The starting design is an antibody Fv whose heavy-chain and light-chain loops lie across a largely helical surface of a CARD domain-containing protein from the fish family Serrasalmidae. All structures and binding effects described here come from computation rather than experiment.

Target sequence: MVSYLISCCLQSKVFAPKNFVDSIRDQLIQRVSLVMPLADVLKSKEMLQKEAYAIIKAEKTPQDKMRALYDALDTEGRAAKAAFYEALKDQNPHLVKELVNGKIMRNWGQDSACYRKQMLK

Starting design: VH: QVQLQQSGAEVKKPGSSVKVSCKASGGTFSEYMMSWVRQAPGQGLEWMGGILLFVDDANYAQKFQGRVTITADESTSTAYMELSSLRSEDTAVYYCAQGELNKPYIEYWGKGTLVTVSS VL: SYVLTQPPSASGTPGQRVAISCSGSNSNIGRNPVHWYQQLPGAAPKLLIYSFNKRASGVPDRFSGSNSGTSASLAISRLQSEDEADYYCAAANPRTFRDVFGGGTKVTVL

Predicted starting complex, target first:
Amino acid sequence: MVSYLISCCLQSKVFAPKNFVDSIRDQLIQRVSLVMPLADVLKSKEMLQKEAYAIIKAEKTPQDKMRALYDALDTEGRAAKAAFYEALKDQNPHLVKELVNGKIMRNWGQDSACYRKQMLK
Amino acid sequence: QVQLQQSGAEVKKPGSSVKVSCKASGGTFSEYMMSWVRQAPGQGLEWMGGILLFVDDANYAQKFQGRVTITADESTSTAYMELSSLRSEDTAVYYCAQGELNKPYIEYWGKGTLVTVSS
Amino acid sequence: SYVLTQPPSASGTPGQRVAISCSGSNSNIGRNPVHWYQQLPGAAPKLLIYSFNKRASGVPDRFSGSNSGTSASLAISRLQSEDEADYYCAAANPRTFRDVFGGGTKVTVL
Repeated sequence: MVSYLISCCLQSKVFAPKNFVDSIRDQLIQRVSLVMPLADVLKSKEMLQKEAYAIIKAEKTPQDKMRALYDALDTEGRAAKAAFYEALKDQNPHLVKELVNGKIMRNWGQDSACYRKQMLK
Repeated sequence: QVQLQQSGAEVKKPGSSVKVSCKASGGTFSEYMMSWVRQAPGQGLEWMGGILLFVDDANYAQKFQGRVTITADESTSTAYMELSSLRSEDTAVYYCAQGELNKPYIEYWGKGTLVTVSS
Repeated sequence: SYVLTQPPSASGTPGQRVAISCSGSNSNIGRNPVHWYQQLPGAAPKLLIYSFNKRASGVPDRFSGSNSGTSASLAISRLQSEDEADYYCAAANPRTFRDVFGGGTKVTVL
């Protein structure tokens, strides 16, 4: 099973909301300063449990708040991650645009690099 | 399969505007890039602009910057291209075309919308 | 400033092989994946070849694509009358996400 993924030229479905959210975790930890407004939206949509919200609120730094938020998202699953993406796009539109464009460039560059690797064989 | 249904042919006067629609079916709208490509009579394909539906971000060819607006409505799975300040040389077939955001090529084309600009 | 250059026309008789070149204005441009679109008379374009050499669904194996340095080529073997069409090469600029089309090649079956 995994061997077919090692063949080059496979592009991930990074633009499914869950996959995108997972792929940008480290960027969000470092670059998002206002984490609680995101958590507030998720709580209001019943995508975040009361206990998880309290843990996020209790963290002292934005970085640790985002780490705690991601822990909760990993527990809640795909629907919560989709709701998180929409909140993130609404509240941090320029950051989201930058990260999406970077993923598109990387995927297109990977397709080109895979073709060149096949030609060298 | 993805199908792209474009609005019907239009006849316009110079100086007016046209808004062409392109309704997509058979996929998840937000995972696509929608492009607009025109073809004047007897001429080749000319890229006008496109929209990254995942982030609702439009980009335009320099030639059309300031005259073209590309938008999308996710609730109806419809993209729009509006071209203003029409001239006779804007007479062309206008195609919408769709590709996945993770792929550097267009996979599906609409049937085209003829826009005729005449006095 | 990507420019893709194609010959304006090509011709052959049924059964022959016809090849269409597509060259970039810059050697780095020619290394980006090139795609080919077929436009039958009166029809919308359709994807024929993507990423240099991969056939789109339903495309006969007599259509093939290749790349060499700064150029790409579309070959049509066993030419048939229904292959009479305009053919466009295209590439996407990975930094600007803009599509670039070649000027098109009209293939005539004699």

Residues are numbered sequentially along each chain, not by an antibody convention. Heavy-chain F54 sits among target F15, F20, Y85 and V100, while heavy-chain L101 and N102 meet the target loop around F15. Heavy-chain P104 and light-chain A92 and F97 gather around target W108. Farther along, light-chain P33 rests on target S112 and light-chain F52 on target Y115.

The first variant, heavy-chain L52P, is predicted to be harmless but no better. Proline lies against target I104 as leucine does, which suggests that this contact does not need leucine's longer side chain. The starting design remains the running best.

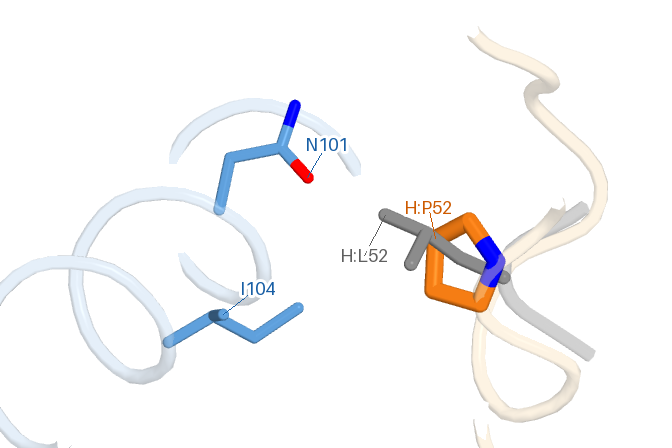
Heavy-chain L52P is shown near target N101 and I104, with the old side chain gray, the new one orange and target residues blue. The close-ups each come from a single predicted structure, whose polar contacts are dashed; the discussion ignores those that don't recur across predictions.

With heavy-chain N102E, computed binding goes up. In CDR-H3, asparagine contacts target F15 and hydrogen-bonds to the backbone of target S12. Glutamate keeps the F15 contact, adds K13 and bonds instead to the backbone of V14 and F15. Its longer reach and carboxylate probably suit the exposed amide groups of this loop. Elsewhere, the backbone of light-chain G30 gains a hydrogen bond to target R116. This variant becomes the running best.

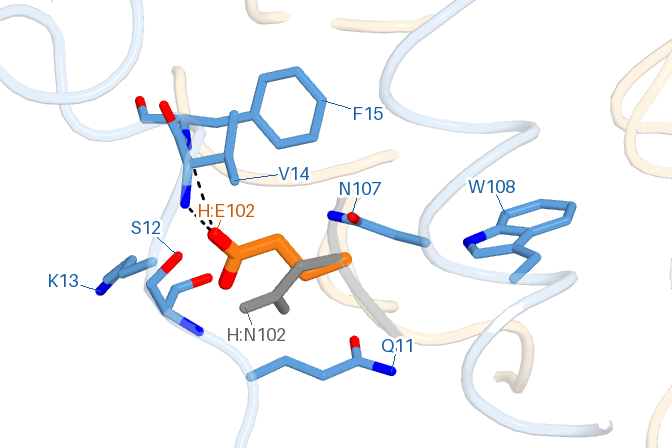
Heavy-chain N102E is shown beside target S12, K13, V14 and F15.

Heavy-chain P104V is expected to reduce affinity sharply. Proline lies against target W108, but the valine variant cannot be placed reliably, so its contacts are unknown. The proline ring may both fit the indole and hold CDR-H3 in shape. Proline stays.

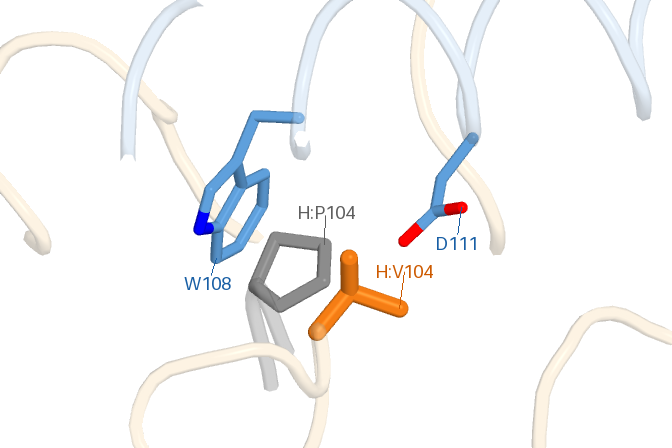
Heavy-chain P104V is shown near target W108 and D111.

Light-chain P33L/F97K is predicted to improve binding. In the running best, the proline touches target D111, whereas leucine spreads across D111, S112 and Y115. Lysine gives up phenylalanine's contacts with target I104 and W108 but keeps N101 and hydrogen-bonds to it. Light-chain S51 loses its bond to target D111, and light-chain N53 leaves target Y115. Either broader packing or the new polar contact could explain the gain, and both substitutions are carried forward.

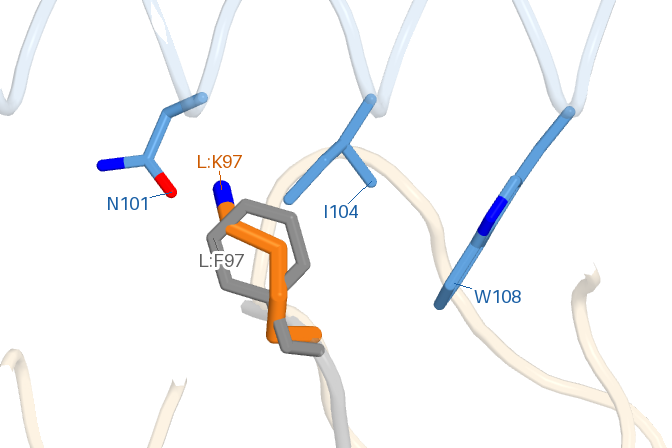
Light-chain F97K is shown with target N101, I104 and W108.

When heavy-chain E102N restores the original residue, predicted affinity falls. Asparagine still touches target F15, but loses K13 and the hydrogen bonds to Q11, V14 and F15. This supports the inference that glutamate's hold on the loop matters, and E102 is retained.

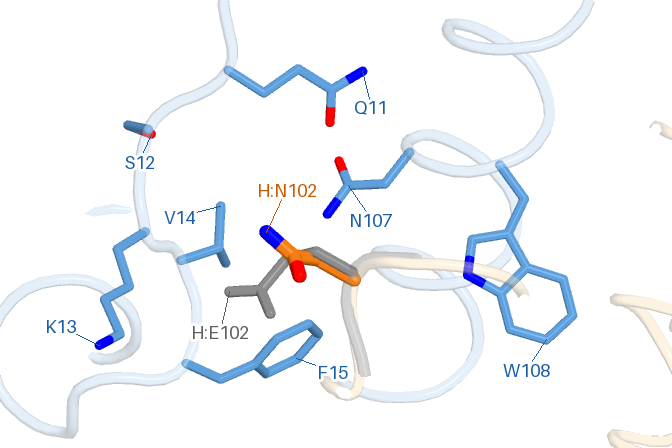
Heavy-chain E102N is shown beside the target stretch from Q11 to F15.

Light-chain F52H is predicted to impair binding. Both rings lie against target Y115, but the smaller, more polar imidazole may be a poorer partner for it. Light-chain N53 and N67 gain contacts with that tyrosine, while light-chain G30 loses its bond to target R116 and light-chain K97 its packing against target N101. Phenylalanine is kept.

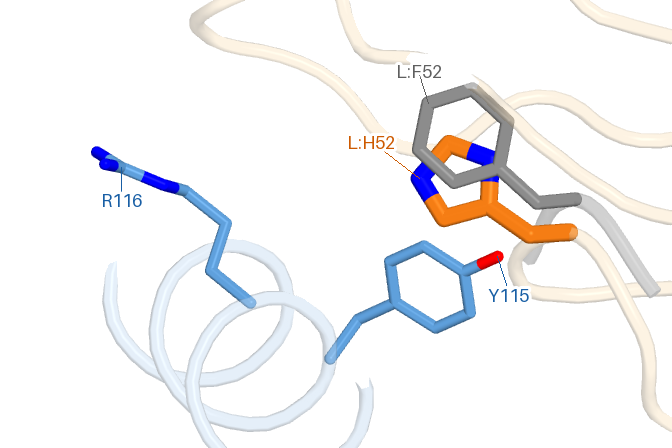
Light-chain F52H is shown with target Y115 and R116.

For heavy-chain F54N with light-chain S51I, computed binding goes down steeply, and no trustworthy pose emerges. The phenylalanine occupies a mostly nonpolar pocket of target F15, P17, F20, Y85 and V100, whereas the serine only grazes target Y115. A small polar residue in that pocket is the likelier cause, though this pair cannot separate the effects. Neither substitution is kept.

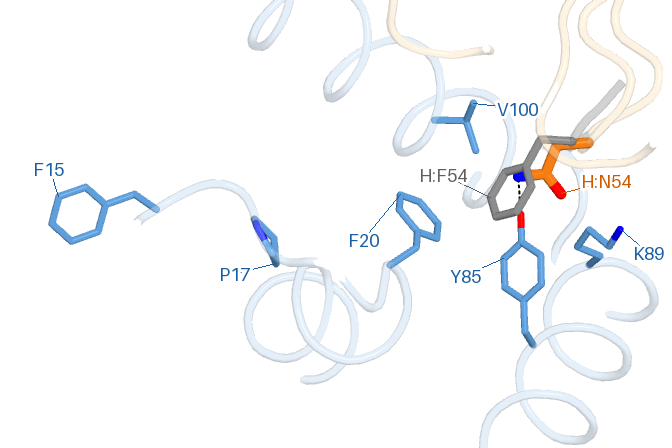
Heavy-chain F54N is shown among target F15, P17, F20, Y85 and V100.

Light-chain G30D is predicted to be harmful. Glycine's backbone hydrogen-bonds to target R116. Aspartate loses that bond, forms no salt bridge in its place and merely brushes target S112. This part of CDR-L1 may need a backbone shape that glycine adopts most easily, and G30 stays.

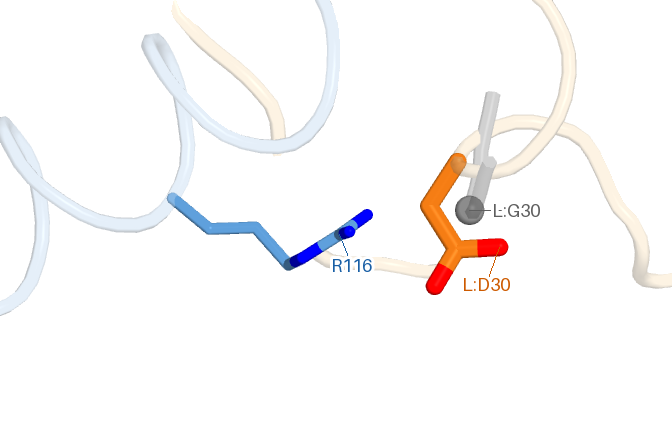
Light-chain G30D is shown near target R116.

Combining heavy-chain D57E with light-chain N32F/P94F makes predicted affinity fall markedly. Heavy-chain D57 contacts target K97 and hydrogen-bonds to target N101, while glutamate hardly reaches N101. Light-chain F32 finds no stable partner, and light-chain F94 keeps target W108 but loses proline's contact with M105. Light-chain R31 also loses its bond to target S112. The larger side chains seem to fit poorly, but none can be blamed alone, and all are discarded.

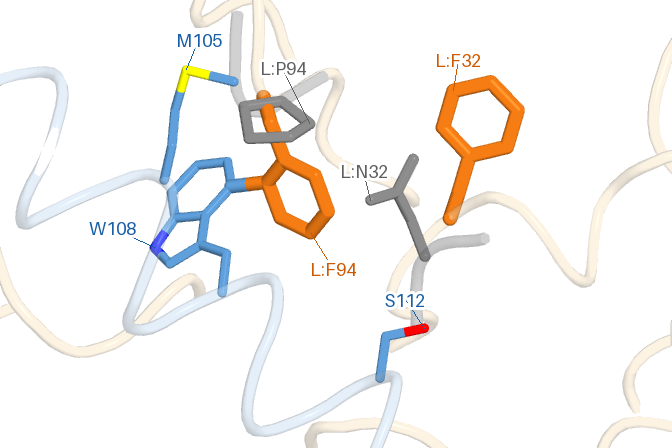
Light-chain P94F and N32F are shown with target M105, W108 and S112.

Light-chain G30Y/L33M/F52L is expected to reduce affinity. Methionine and leucine keep the same target partners as the residues they replace, but tyrosine loses glycine's bond to target R116 and makes no lasting contact. Hydrogen bonds from light-chain R31 and K97 disappear as others form elsewhere. The result fits a preference for light-chain G30 and F52 without isolating either, and the running best stands.

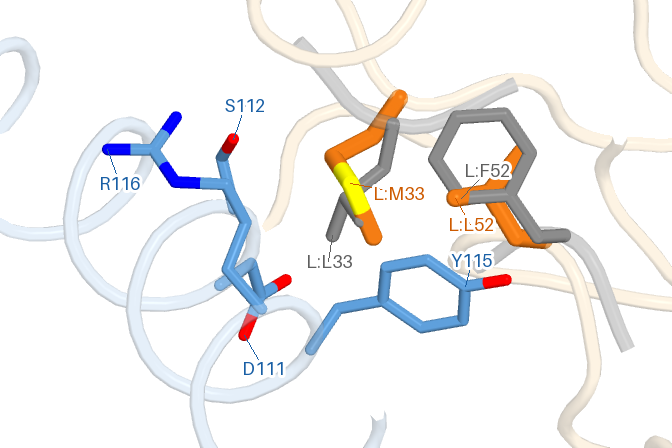
Light-chain L33M and F52L are shown with target D111, S112, Y115 and R116.

With light-chain I29E/N32Y, computed binding goes down by a wide margin. Isoleucine's backbone bonds to target R116, and asparagine lightly touches target S112 and R116, but neither replacement holds a contact. Light-chain G30 and R31 lose their backbone bonds too, and heavy-chain E102 its bond to target F15. A rearrangement of CDR-L1 would explain much of this. The pair is dropped.

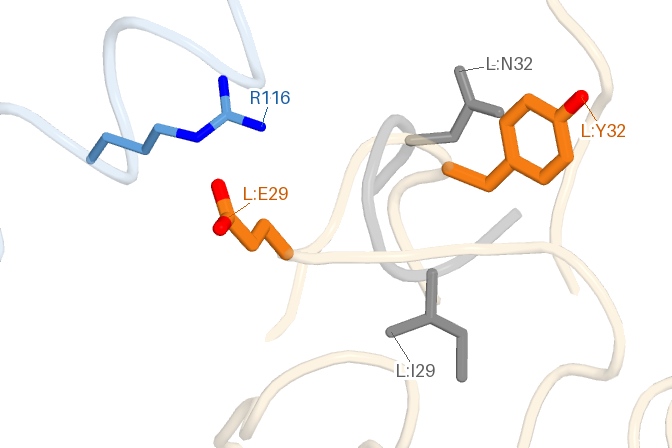
Light-chain I29E and N32Y are shown near target R116, with the old binder laid onto the new pose.

Light-chain N32D/N93D/D99W is expected to enhance affinity. Light-chain D32 turns a glancing contact into a hydrogen bond from its backbone to target R116, and its charge may complement the arginine. Light-chain D93 skims target W108 as asparagine does, and light-chain W99 just reaches W108 where aspartate has no steady partner. Heavy-chain E102 adds packing against target V14, and the backbone of heavy-chain K103 bonds to target W108. The credit cannot be divided, and all three enter the running best.

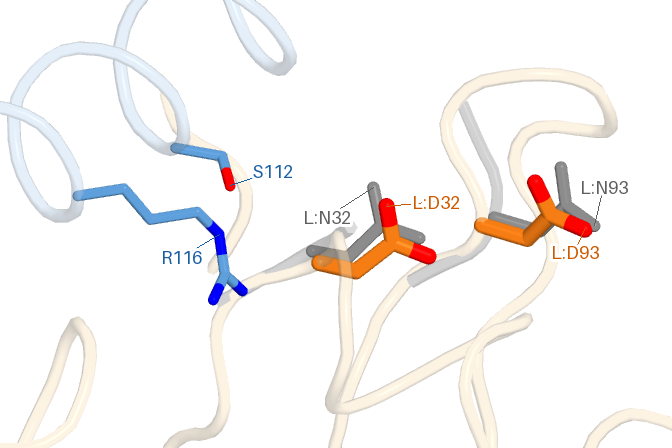
Light-chain N32D and N93D are shown with target S112 and R116.

Heavy-chain E102F with light-chain D93I/K97G is predicted to be very harmful. The complex is too uncertain for new contacts to be read. Phenylalanine cannot supply glutamate's bonds to the backbone of target V14 and F15, and glycine lacks the side chain with which lysine meets target N101, I104 and W108. Light-chain D93 has little contact to lose. These losses are plausible causes, and the variant is set aside.

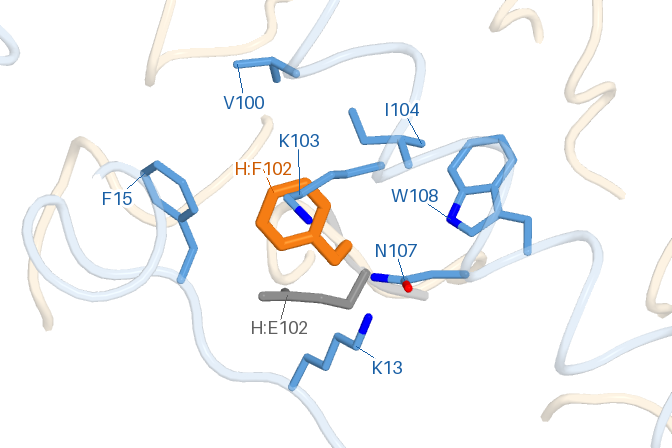
Heavy-chain E102F is shown with target K13, F15, I104 and W108.

With heavy-chain L52N, predicted affinity rises. Leucine lies against target I104, whereas asparagine only skirts V100, N101 and I104. Heavy-chain E102 also loses its packing against target V14, and light-chain K97 loses target I104 and its bond to target N101. The contacts do not explain the gain, although it agrees with the proline result in suggesting that leucine is dispensable here. N52 is carried forward.

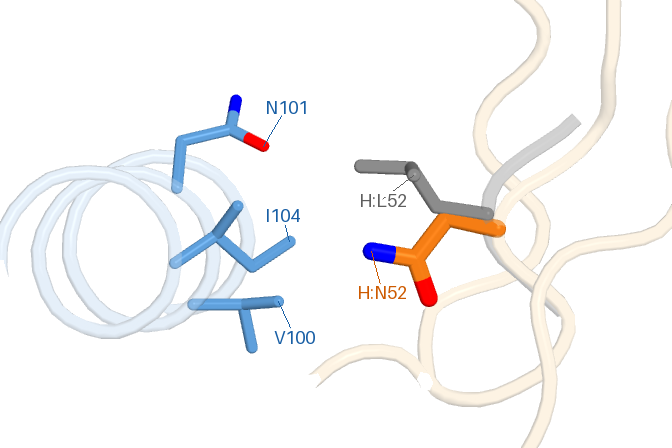
Heavy-chain L52N is shown near target V100, N101 and I104.

Heavy-chain F54Y is predicted to impair binding severely. Tyrosine keeps target F15, F20, Y85 and V100, along with the bond from its backbone to Y85, but loses A16 and P17. Heavy-chain E31 also stops packing against target K13 and A16. The pocket probably cannot take the added hydroxyl without shifting the fit, and phenylalanine stays.

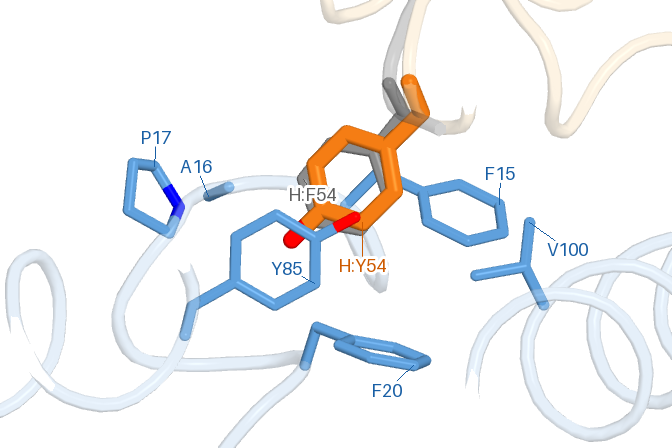
Heavy-chain F54Y is shown among target F15, A16, P17, F20, Y85 and V100.

For heavy-chain F54L, predicted affinity falls a long way. Leucine reaches target F15, Y85 and V100 but loses A16, P17, F20 and the hydrogen bond to Y85. Heavy-chain E31 loses its salt bridge to target K13. Together with the tyrosine result, this suggests that the pocket selects for phenylalanine's size and flat, nonpolar shape. The running best is unchanged.

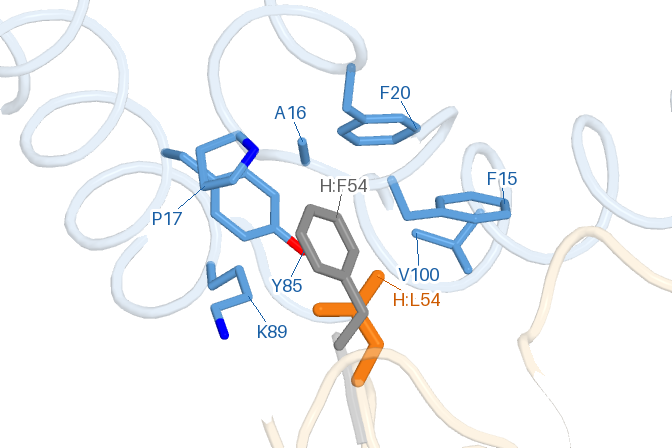
Heavy-chain F54L is shown among target F15, A16, P17, F20, Y85 and V100.

The best design overall carries heavy-chain L52N/N102E and light-chain N32D/P33L/N93D/F97K/D99W. It is predicted to bind far better than the starting design, and its interface is modelled with confidence.

Final design: VH: QVQLQQSGAEVKKPGSSVKVSCKASGGTFSEYMMSWVRQAPGQGLEWMGGINLFVDDANYAQKFQGRVTITADESTSTAYMELSSLRSEDTAVYYCAQGELEKPYIEYWGKGTLVTVSS VL: SYVLTQPPSASGTPGQRVAISCSGSNSNIGRDLVHWYQQLPGAAPKLLIYSFNKRASGVPDRFSGSNSGTSASLAISRLQSEDEADYYCAAADPRTKRWVFGGGTKVTVL

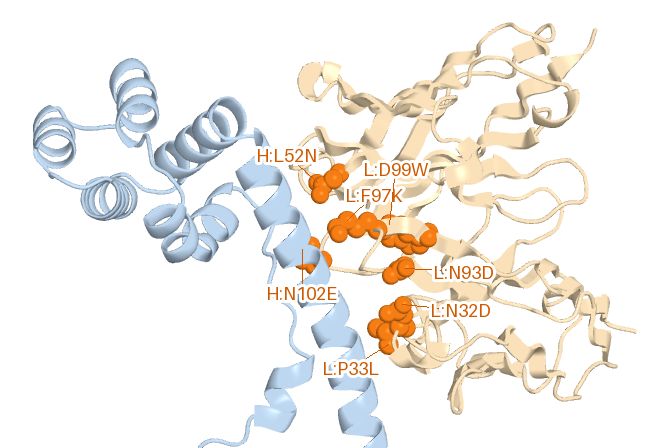
The whole final complex is shown with the target pale blue, the binder pale orange and the side chains that differ from the start as orange spheres.

For this target, the predictions favor phenylalanine at heavy-chain 54, filling the pocket between target F15, F20, Y85 and V100, and glutamate at heavy-chain 102, gripping the backbone of target V14 and F15. They favor proline at heavy-chain 104 against target W108 and phenylalanine at light-chain 52 against target Y115. Glycine at light-chain 30 appears to help CDR-L1 present its backbone to target S112 and R116, and a small polar asparagine is preferred to leucine at heavy-chain 52. Light-chain D32, L33, D93, K97 and W99 are supported only as parts of combinations.

The predictions disfavor even conservative replacements of heavy-chain F54, a shorter neutral side chain at heavy-chain 102, and valine in place of heavy-chain P104. With less certainty, they also argue against bulky aromatic residues at light-chain 30 and 32, which find no partner on the target and appear in variants that lose the loop's backbone hydrogen bonds.